# Mutating an antibody Fv against a helix-turn-helix regulator

The binder covers a mostly helical surface of its target, a helix-turn-helix transcriptional regulator from Pseudomonadaceae. Leucine, methionine and alanine side chains lie there among polar and charged ones, with loops completing the site. All structures and binding outcomes described here are computed, not measured.

Target sequence: MHTTTSLQDLPRQATGLAQLMTFGEVCSLMRKSRSGLYKLMASDSTFPKPVKDGAARSSRAFFVASEIATYQDAKLAGRAAA

Starting Fv: VH: QVQLQESGPGLVKPSETLSLTCTVSGFSVSSYSNHWVRQAPGKGLEWLGVIDDEGDTKYNTPFTSRLTISVDTSKNQFSLKLSSVTAADTAVYYCARREGSYLLHWGQGTLVTVSS VL: EIVLTQSPDFQSVTPKEKVTITCRASQSVHFFLHWYQQKPDQSPKLLIKHASTLLSGIPSRFSGSGSGTDFTLTINSLEAEDAATYYCQQTLSSPSTFGQGTKLEIK

Predicted structure:
Amino acid sequence: MHTTTSLQDLPRQATGLAQLMTFGEVCSLMRKSRSGLYKLMASDSTFPKPVKDGAARSSRAFFVASEIATYQDAKLAGRAAA
Amino acid sequence: QVQLQESGPGLVKPSETLSLTCTVSGFSVSSYSNHWVRQAPGKGLEWLGVIDDEGDTKYNTPFTSRLTISVDTSKNQFSLKLSSVTAADTAVYYCARREGSYLLHWGQGTLVTVSS
Amino acid sequence: EIVLTQSPDFQSVTPKEKVTITCRASQSVHFFLHWYQQKPDQSPKLLIKHASTLLSGIPSRFSGSGSGTDFTLTINSLEAEDAATYYCQQTLSSPSTFGQGTKLEIK
């Protein structure tokens, strides 16, 4: 998983600030193991891409909470049709 | 349309096992995470546990030794068993389906009274 | 376990007034905080998902705000049918938890 997006470039949310989630928080929310989450990210190109908290290569990567929520809602809409 | 309906005995004796079934329609029980929530009379909502679309369960900590949630896909049902009940387990029991990360569809609830 | 504390526990209100209910989480839940309304002898009804997104069919007098640990449900002009108990729920972390509830009654 790769990203070059800076935190400064993130869109603002309703409160004016983006909410960032760790990998562990996304795993907990989605009920996936870390390996399960990596598999999902590899198999579904629409899964939100992580962002870095700085420009450095060693900077931590996070997920934008609103993007995760939107992803979940979109996937449920597809299930409802089945 | 999506519907969930709880069923089971309304009266259970202390020390016995409380057993409830949620019958669902409008969706396959195995395609969603399905939850049990209860509410003691005059009290707030208490999350009990979930069975997800892979058949895995998670239980609220106080219930890990007494609670079993299971699914029967051929009947489109999921179930709750709570062993060794006491009067403290008297409550309205709700089943609910998860949408994204929230509970949108709820059953109407069934009161279970634990009394001798 | 993430504890959700609502305030107030109870409020007696006059129709047409603005009502504010708060929910505070013991640690960040980001936007994974949802508001439910429960009328007597009914199951809970989802009003607001993800802190601020109003569900279809819910009157626009309801709104939600906040993120992280501090959340607010607002009813801008209370109607008689809004007499109910309101619950917040977090779904970021297992076990999922509810606030203790806020009961609104009409004066």

Numbering is sequential along each chain and follows no antibody scheme. Each step mutates the best design so far and is compared with it.

## Step 1: heavy-chain D53E

Problem. Heavy-chain D53, in CDR-H2, forms a salt bridge with target R79. Label D53E as a predicted gain, loss or neutral change in binding.

Solution. A predicted gain, and it is carried forward. Glutamate makes the same salt bridge, and its extra methylene may let it reach the arginine more comfortably.

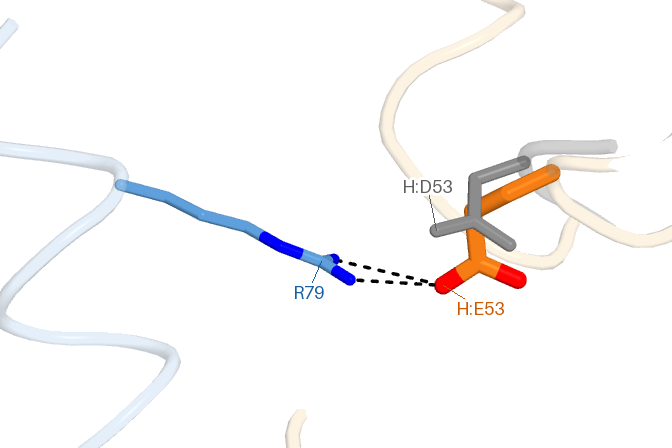
Heavy-chain D53E beside target R79, with the old side chain gray, the new one orange and the target blue. Each close-up shows one of several predicted models, with close polar atoms joined by dashes; only those that persist from model to model count as bonds in the text.

## Step 2: light-chain F32L

Problem. Light-chain F32, in CDR-L1, rests against target M21, L29 and A69. Is F32L likely to make the binder stickier?

Solution. No, it is predicted to be far less sticky, so phenylalanine stays. The variant cannot be placed reliably on the target. Leucine is also hydrophobic, but probably cannot cover this patch as the broad ring does.

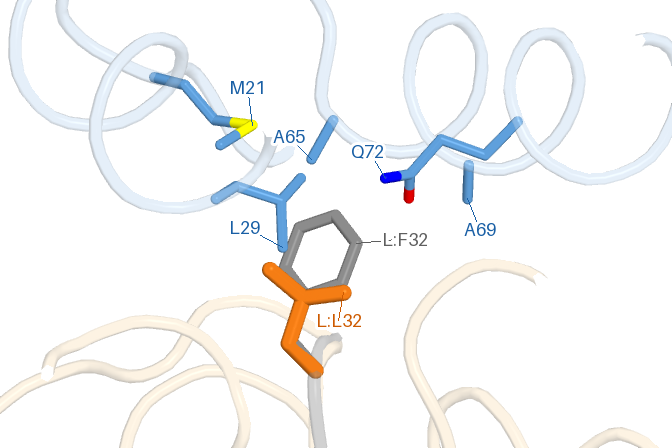
Light-chain F32L, laid onto the earlier design's pose, with target M21, L29, A65, A69 and Q72.

## Step 3: heavy-chain K58H

Problem. Heavy-chain K58, in CDR-H2, lies against target R31. Identify the impact of K58H on predicted binding strength.

Solution. Predicted strength is essentially unaffected, and lysine stays. Histidine keeps the contact and adds a hydrogen bond to target R31, while light-chain F31 gains contact with target S66 and A69. The new bond may merely replace one to water.

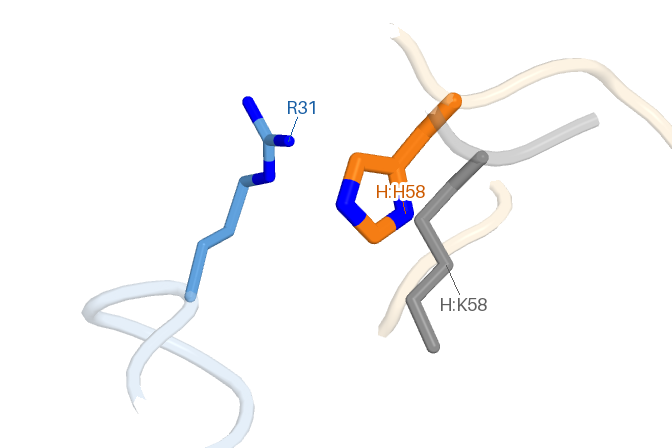
Heavy-chain K58H beside target R31.

## Step 4: light-chain S96D

Problem. Light-chain S96, in CDR-L3, makes no lasting contact with the target. Does S96D reduce predicted binding?

Solution. No, predicted binding increases, and S96D joins heavy-chain D53E. Aspartate has no consistent partner either, though light-chain F31 gains contact with target S66 and A69. Attraction to nearby target R31 is plausible, but the contacts do not settle the cause.

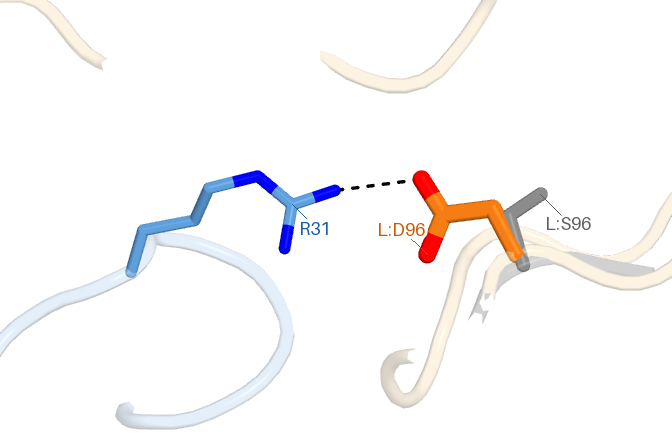
Light-chain S96D with target R31.

## Step 5: heavy-chain S101V

Problem. Heavy-chain S101, in CDR-H3, grazes target L29 and Q72. How does S101V affect the computed thermodynamic favourability of binding?

Solution. Computed favourability goes down, so serine stays. Valine makes fuller contact with both residues, but losing the hydroxyl may cost more than that contact returns.

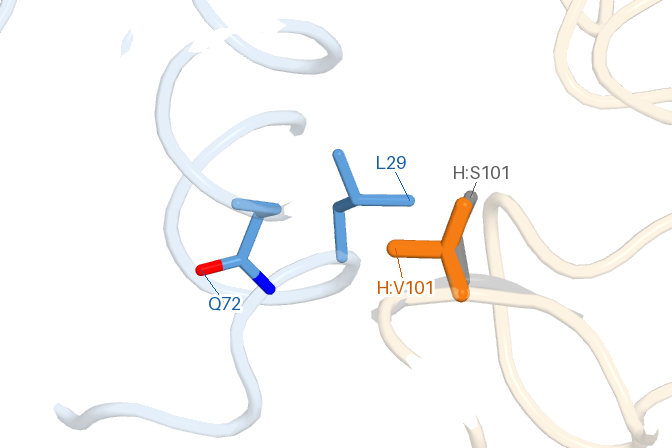
Heavy-chain S101V with target L29 and Q72.

## Step 6: heavy-chain S101T

Problem. The same heavy-chain serine, lightly touching target L29 and Q72, now becomes threonine. Is S101T predicted to give a stronger binder?

Solution. No, it is predicted to bind about as well and is not kept. Threonine leans on target L29. It resembles valine in shape but retains a hydroxyl, which suggests that polarity matters here.

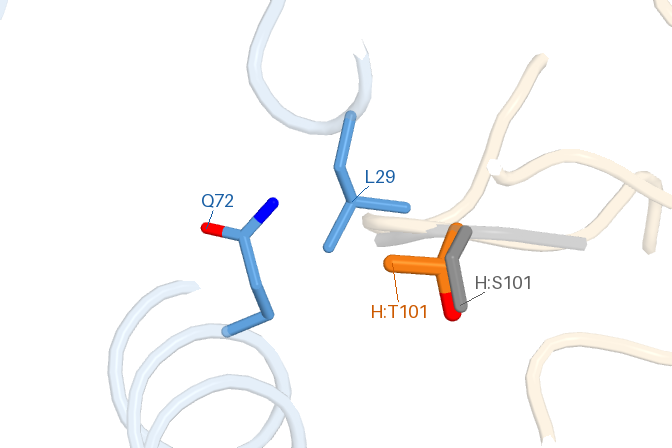
Heavy-chain S101T with target L29 and Q72.

## Step 7: heavy-chain G100Y

Problem. Heavy-chain G100, in CDR-H3, brushes target Q72 and L76. Classify G100Y as a gain, a loss or neutral for predicted binding.

Solution. A large predicted loss, so glycine stays. No trustworthy bound arrangement emerges. The ring probably finds no room against the target helix, or it may distort the binder's loop.

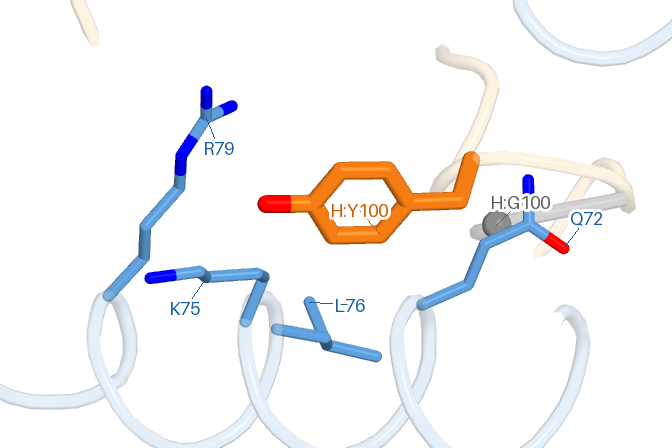
Heavy-chain G100Y with target Q72, K75, L76 and R79.

## Step 8: light-chain F31I

Problem. Light-chain F31, in CDR-L1, now lies across target A65, S66 and A69. Is F31I expected to make the binder stickier?

Solution. Yes, it is predicted to be far stickier, and the mutation is carried forward. Isoleucine still meets target A65 and S66 but no longer A69, and heavy-chain V50 loses contact with target R31. These losses do not explain the gain. Perhaps a compact, branched hydrophobe fits the small helix residues better than a ring does.

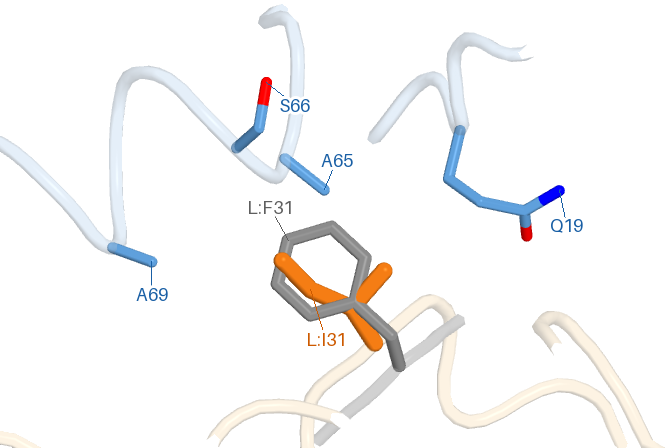
Light-chain F31I with target Q19, A65, S66 and A69.

## Step 9: light-chain S93N

Problem. Light-chain S93, in CDR-L3, only just reaches target S28. Identify the effect of S93N on modelled binding strength.

Solution. Modelled strength is about unchanged, so serine stays. Asparagine hydrogen-bonds to target S28, but the cost of stripping water from both partners may cancel the benefit.

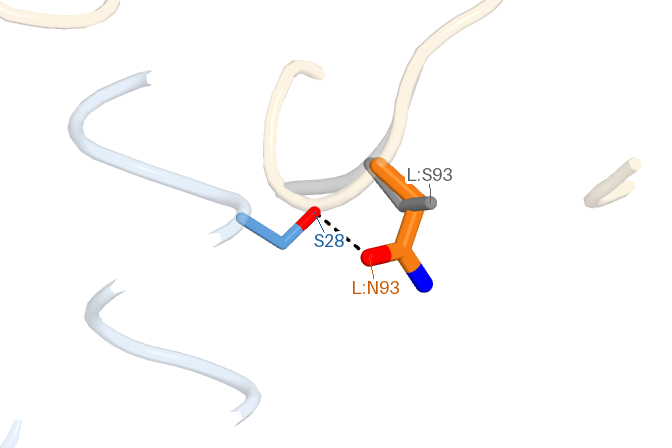
Light-chain S93N beside target S28.

## Step 10: light-chain S93Y

Problem. Tyrosine now replaces light-chain S93, which skims target S28. Does S93Y reduce predicted binding?

Solution. No, predicted binding holds, though the mutation is not kept. Tyrosine rests on target S28 and hydrogen-bonds to target E25, and light-chain L92 gains contact with target E25 and L29. Meanwhile, target R31 loses its salt bridge to heavy-chain D52 and sits near the likewise positive heavy-chain R98. These changes may offset one another.

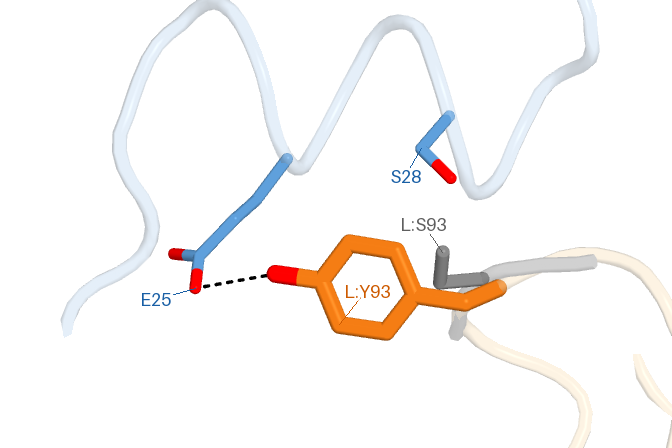
Light-chain S93Y with target E25 and S28.

## Step 11: light-chain S93Q

Problem. Light-chain S93, with its faint contact to target S28, becomes glutamine. How does S93Q affect the computed favourability of binding?

Solution. Computed favourability is essentially unaffected, and serine remains. Glutamine also only grazes target S28. The position seems to have room for varied side chains while contributing little.

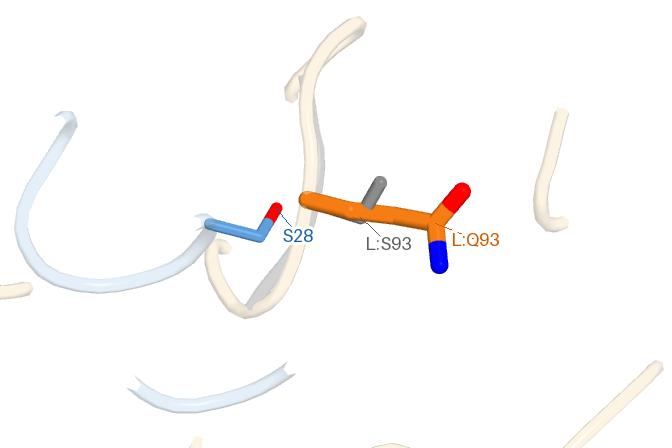
Light-chain S93Q beside target S28.

## Step 12: heavy-chain G100A

Problem. Heavy-chain G100 makes only glancing contact with target Q72 and L76. Is the G100A variant expected to bind more strongly?

Solution. No, it is expected to bind about as well, so glycine stays. Alanine meets target Q72, and heavy-chain Y32 gains contact with target L76. Since a methyl group is tolerated, tyrosine's trouble here is probably bulk, and glycine itself seems dispensable.

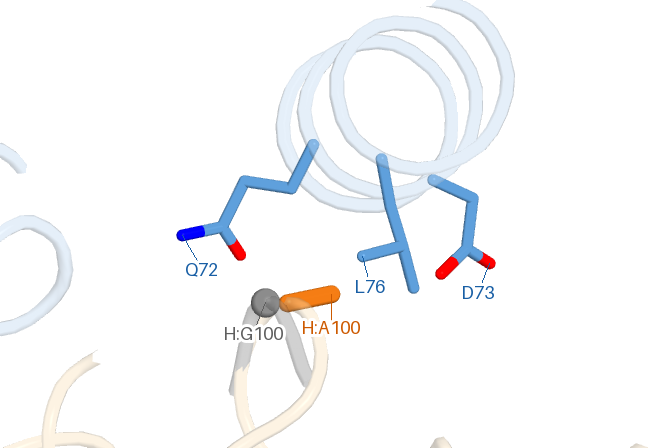
Heavy-chain G100A with target Q72, D73 and L76.

## Step 13: light-chain L92F

Problem. The backbone of light-chain L92, in CDR-L3, hydrogen-bonds to target S28 and to the backbone of target L29. Label L92F as a predicted gain, loss or neutral change.

Solution. A predicted loss, so leucine stays. Phenylalanine presses against target M21, E25 and L29, but the backbone bonds disappear. Heavy-chain R98 loses its own bond to the target L29 backbone and lies near target R31, which loses its salt bridge to heavy-chain D52. The larger ring seems to gain packing at the expense of this polar network.

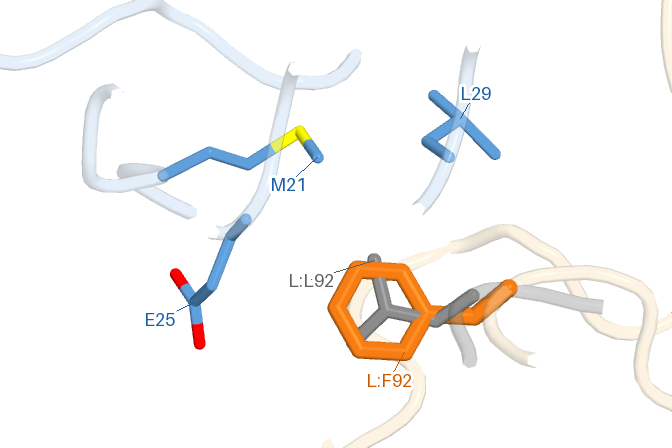
Light-chain L92F with target M21, E25 and L29.

## Step 14: heavy-chain S101Y

Problem. Heavy-chain S101 still just touches target L29 and Q72. Is S101Y likely to make the binder stickier?

Solution. No, it is predicted to be less sticky, and serine stays. Tyrosine spreads over target L29, M30, I68 and Q72. Target R31 trades its salt bridge with heavy-chain D52 for one with light-chain D96, hydrogen-bonds to light-chain S94 and nears heavy-chain R98. Heavy-chain S31 also loses its backbone bond to target R79. Taken with valine and threonine, this suggests that the position needs small size as well as a hydroxyl.

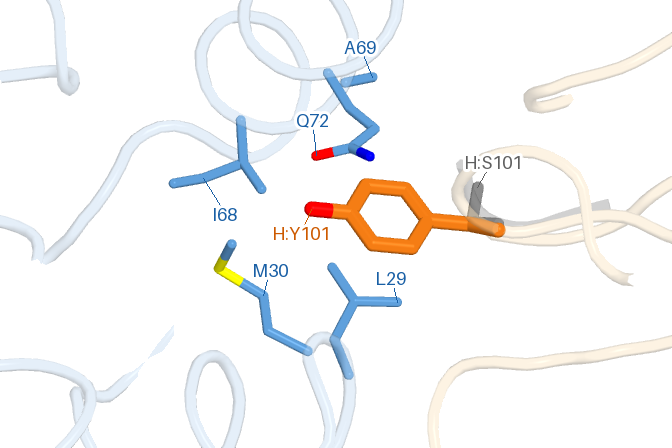
Heavy-chain S101Y with target L29, M30, I68, A69 and Q72.

## Step 15: light-chain I31R

Problem. Light-chain I31 sits against target A65 and S66. Identify the impact of I31R on predicted binding strength.

Solution. Predicted strength decreases sharply, so isoleucine stays. Arginine touches the same residues and light-chain H30 gains contact with target A65, but light-chain S67 loses its hydrogen bond to target Q19. A long, charged side chain with no salt-bridge partner probably suits this spot poorly.

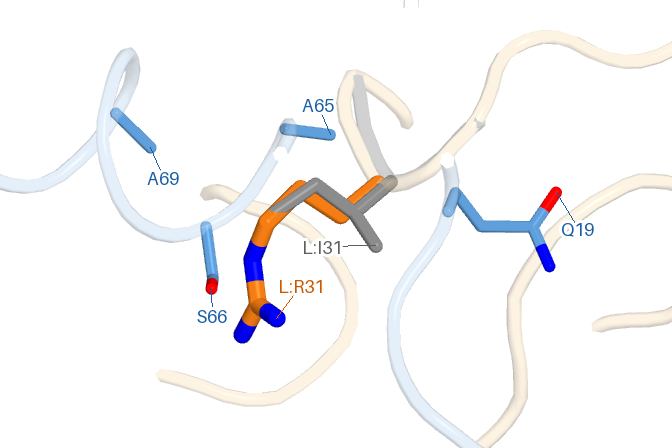
Light-chain I31R with target Q19, A65, S66 and A69.

## The resulting design

The best design overall combines heavy-chain D53E with light-chain F31I+S96D. It is predicted to bind far better than the start, with a confidently modelled interface.

Final Fv: VH: QVQLQESGPGLVKPSETLSLTCTVSGFSVSSYSNHWVRQAPGKGLEWLGVIDEEGDTKYNTPFTSRLTISVDTSKNQFSLKLSSVTAADTAVYYCARREGSYLLHWGQGTLVTVSS VL: EIVLTQSPDFQSVTPKEKVTITCRASQSVHIFLHWYQQKPDQSPKLLIKHASTLLSGIPSRFSGSGSGTDFTLTINSLEAEDAATYYCQQTLSSPDTFGQGTKLEIK

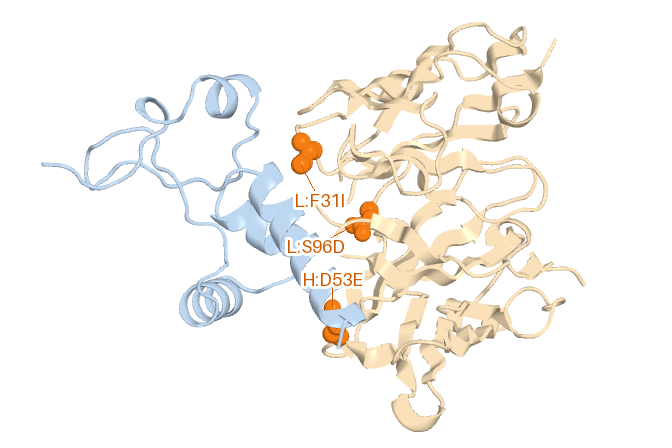
The whole final complex, with the target pale blue, the binder pale orange and the side chains that differ from the start as orange spheres.

## What this target wants from a binder

The predictions favor a hydrophobic centre built from CDR-L1: an aromatic ring at light-chain 32 over target M21, L29, A65 and A69, and a compact isoleucine at light-chain 31 against target A65 and S66.

Polar contacts surround it. Light-chain H30, S67 and G68 hydrogen-bond to target Q19, while light-chain K49 and heavy-chain Y102 engage target D73. The backbone of light-chain L92 holds target S28 and L29, and heavy-chain R98 also bonds to the latter's backbone. Heavy-chain D52 pairs with target R31, and heavy-chain S31 and Y32 meet target R79.

Glutamate is favored at heavy-chain 53 and aspartate at light-chain 96, although neither shows a steady salt bridge in the final model. Heavy-chain 100 does best small, and heavy-chain 101 small and polar. Light-chain 93 and heavy-chain 58 tolerate the mutations tried without benefit.

The predictions argue against leucine at light-chain 32, arginine at light-chain 31, valine at heavy-chain 101, and bulky rings at heavy-chain 100, heavy-chain 101 or light-chain 92. On this surface, added contact alone is a poor guide to predicted affinity, especially when it displaces existing hydrogen bonds and salt bridges.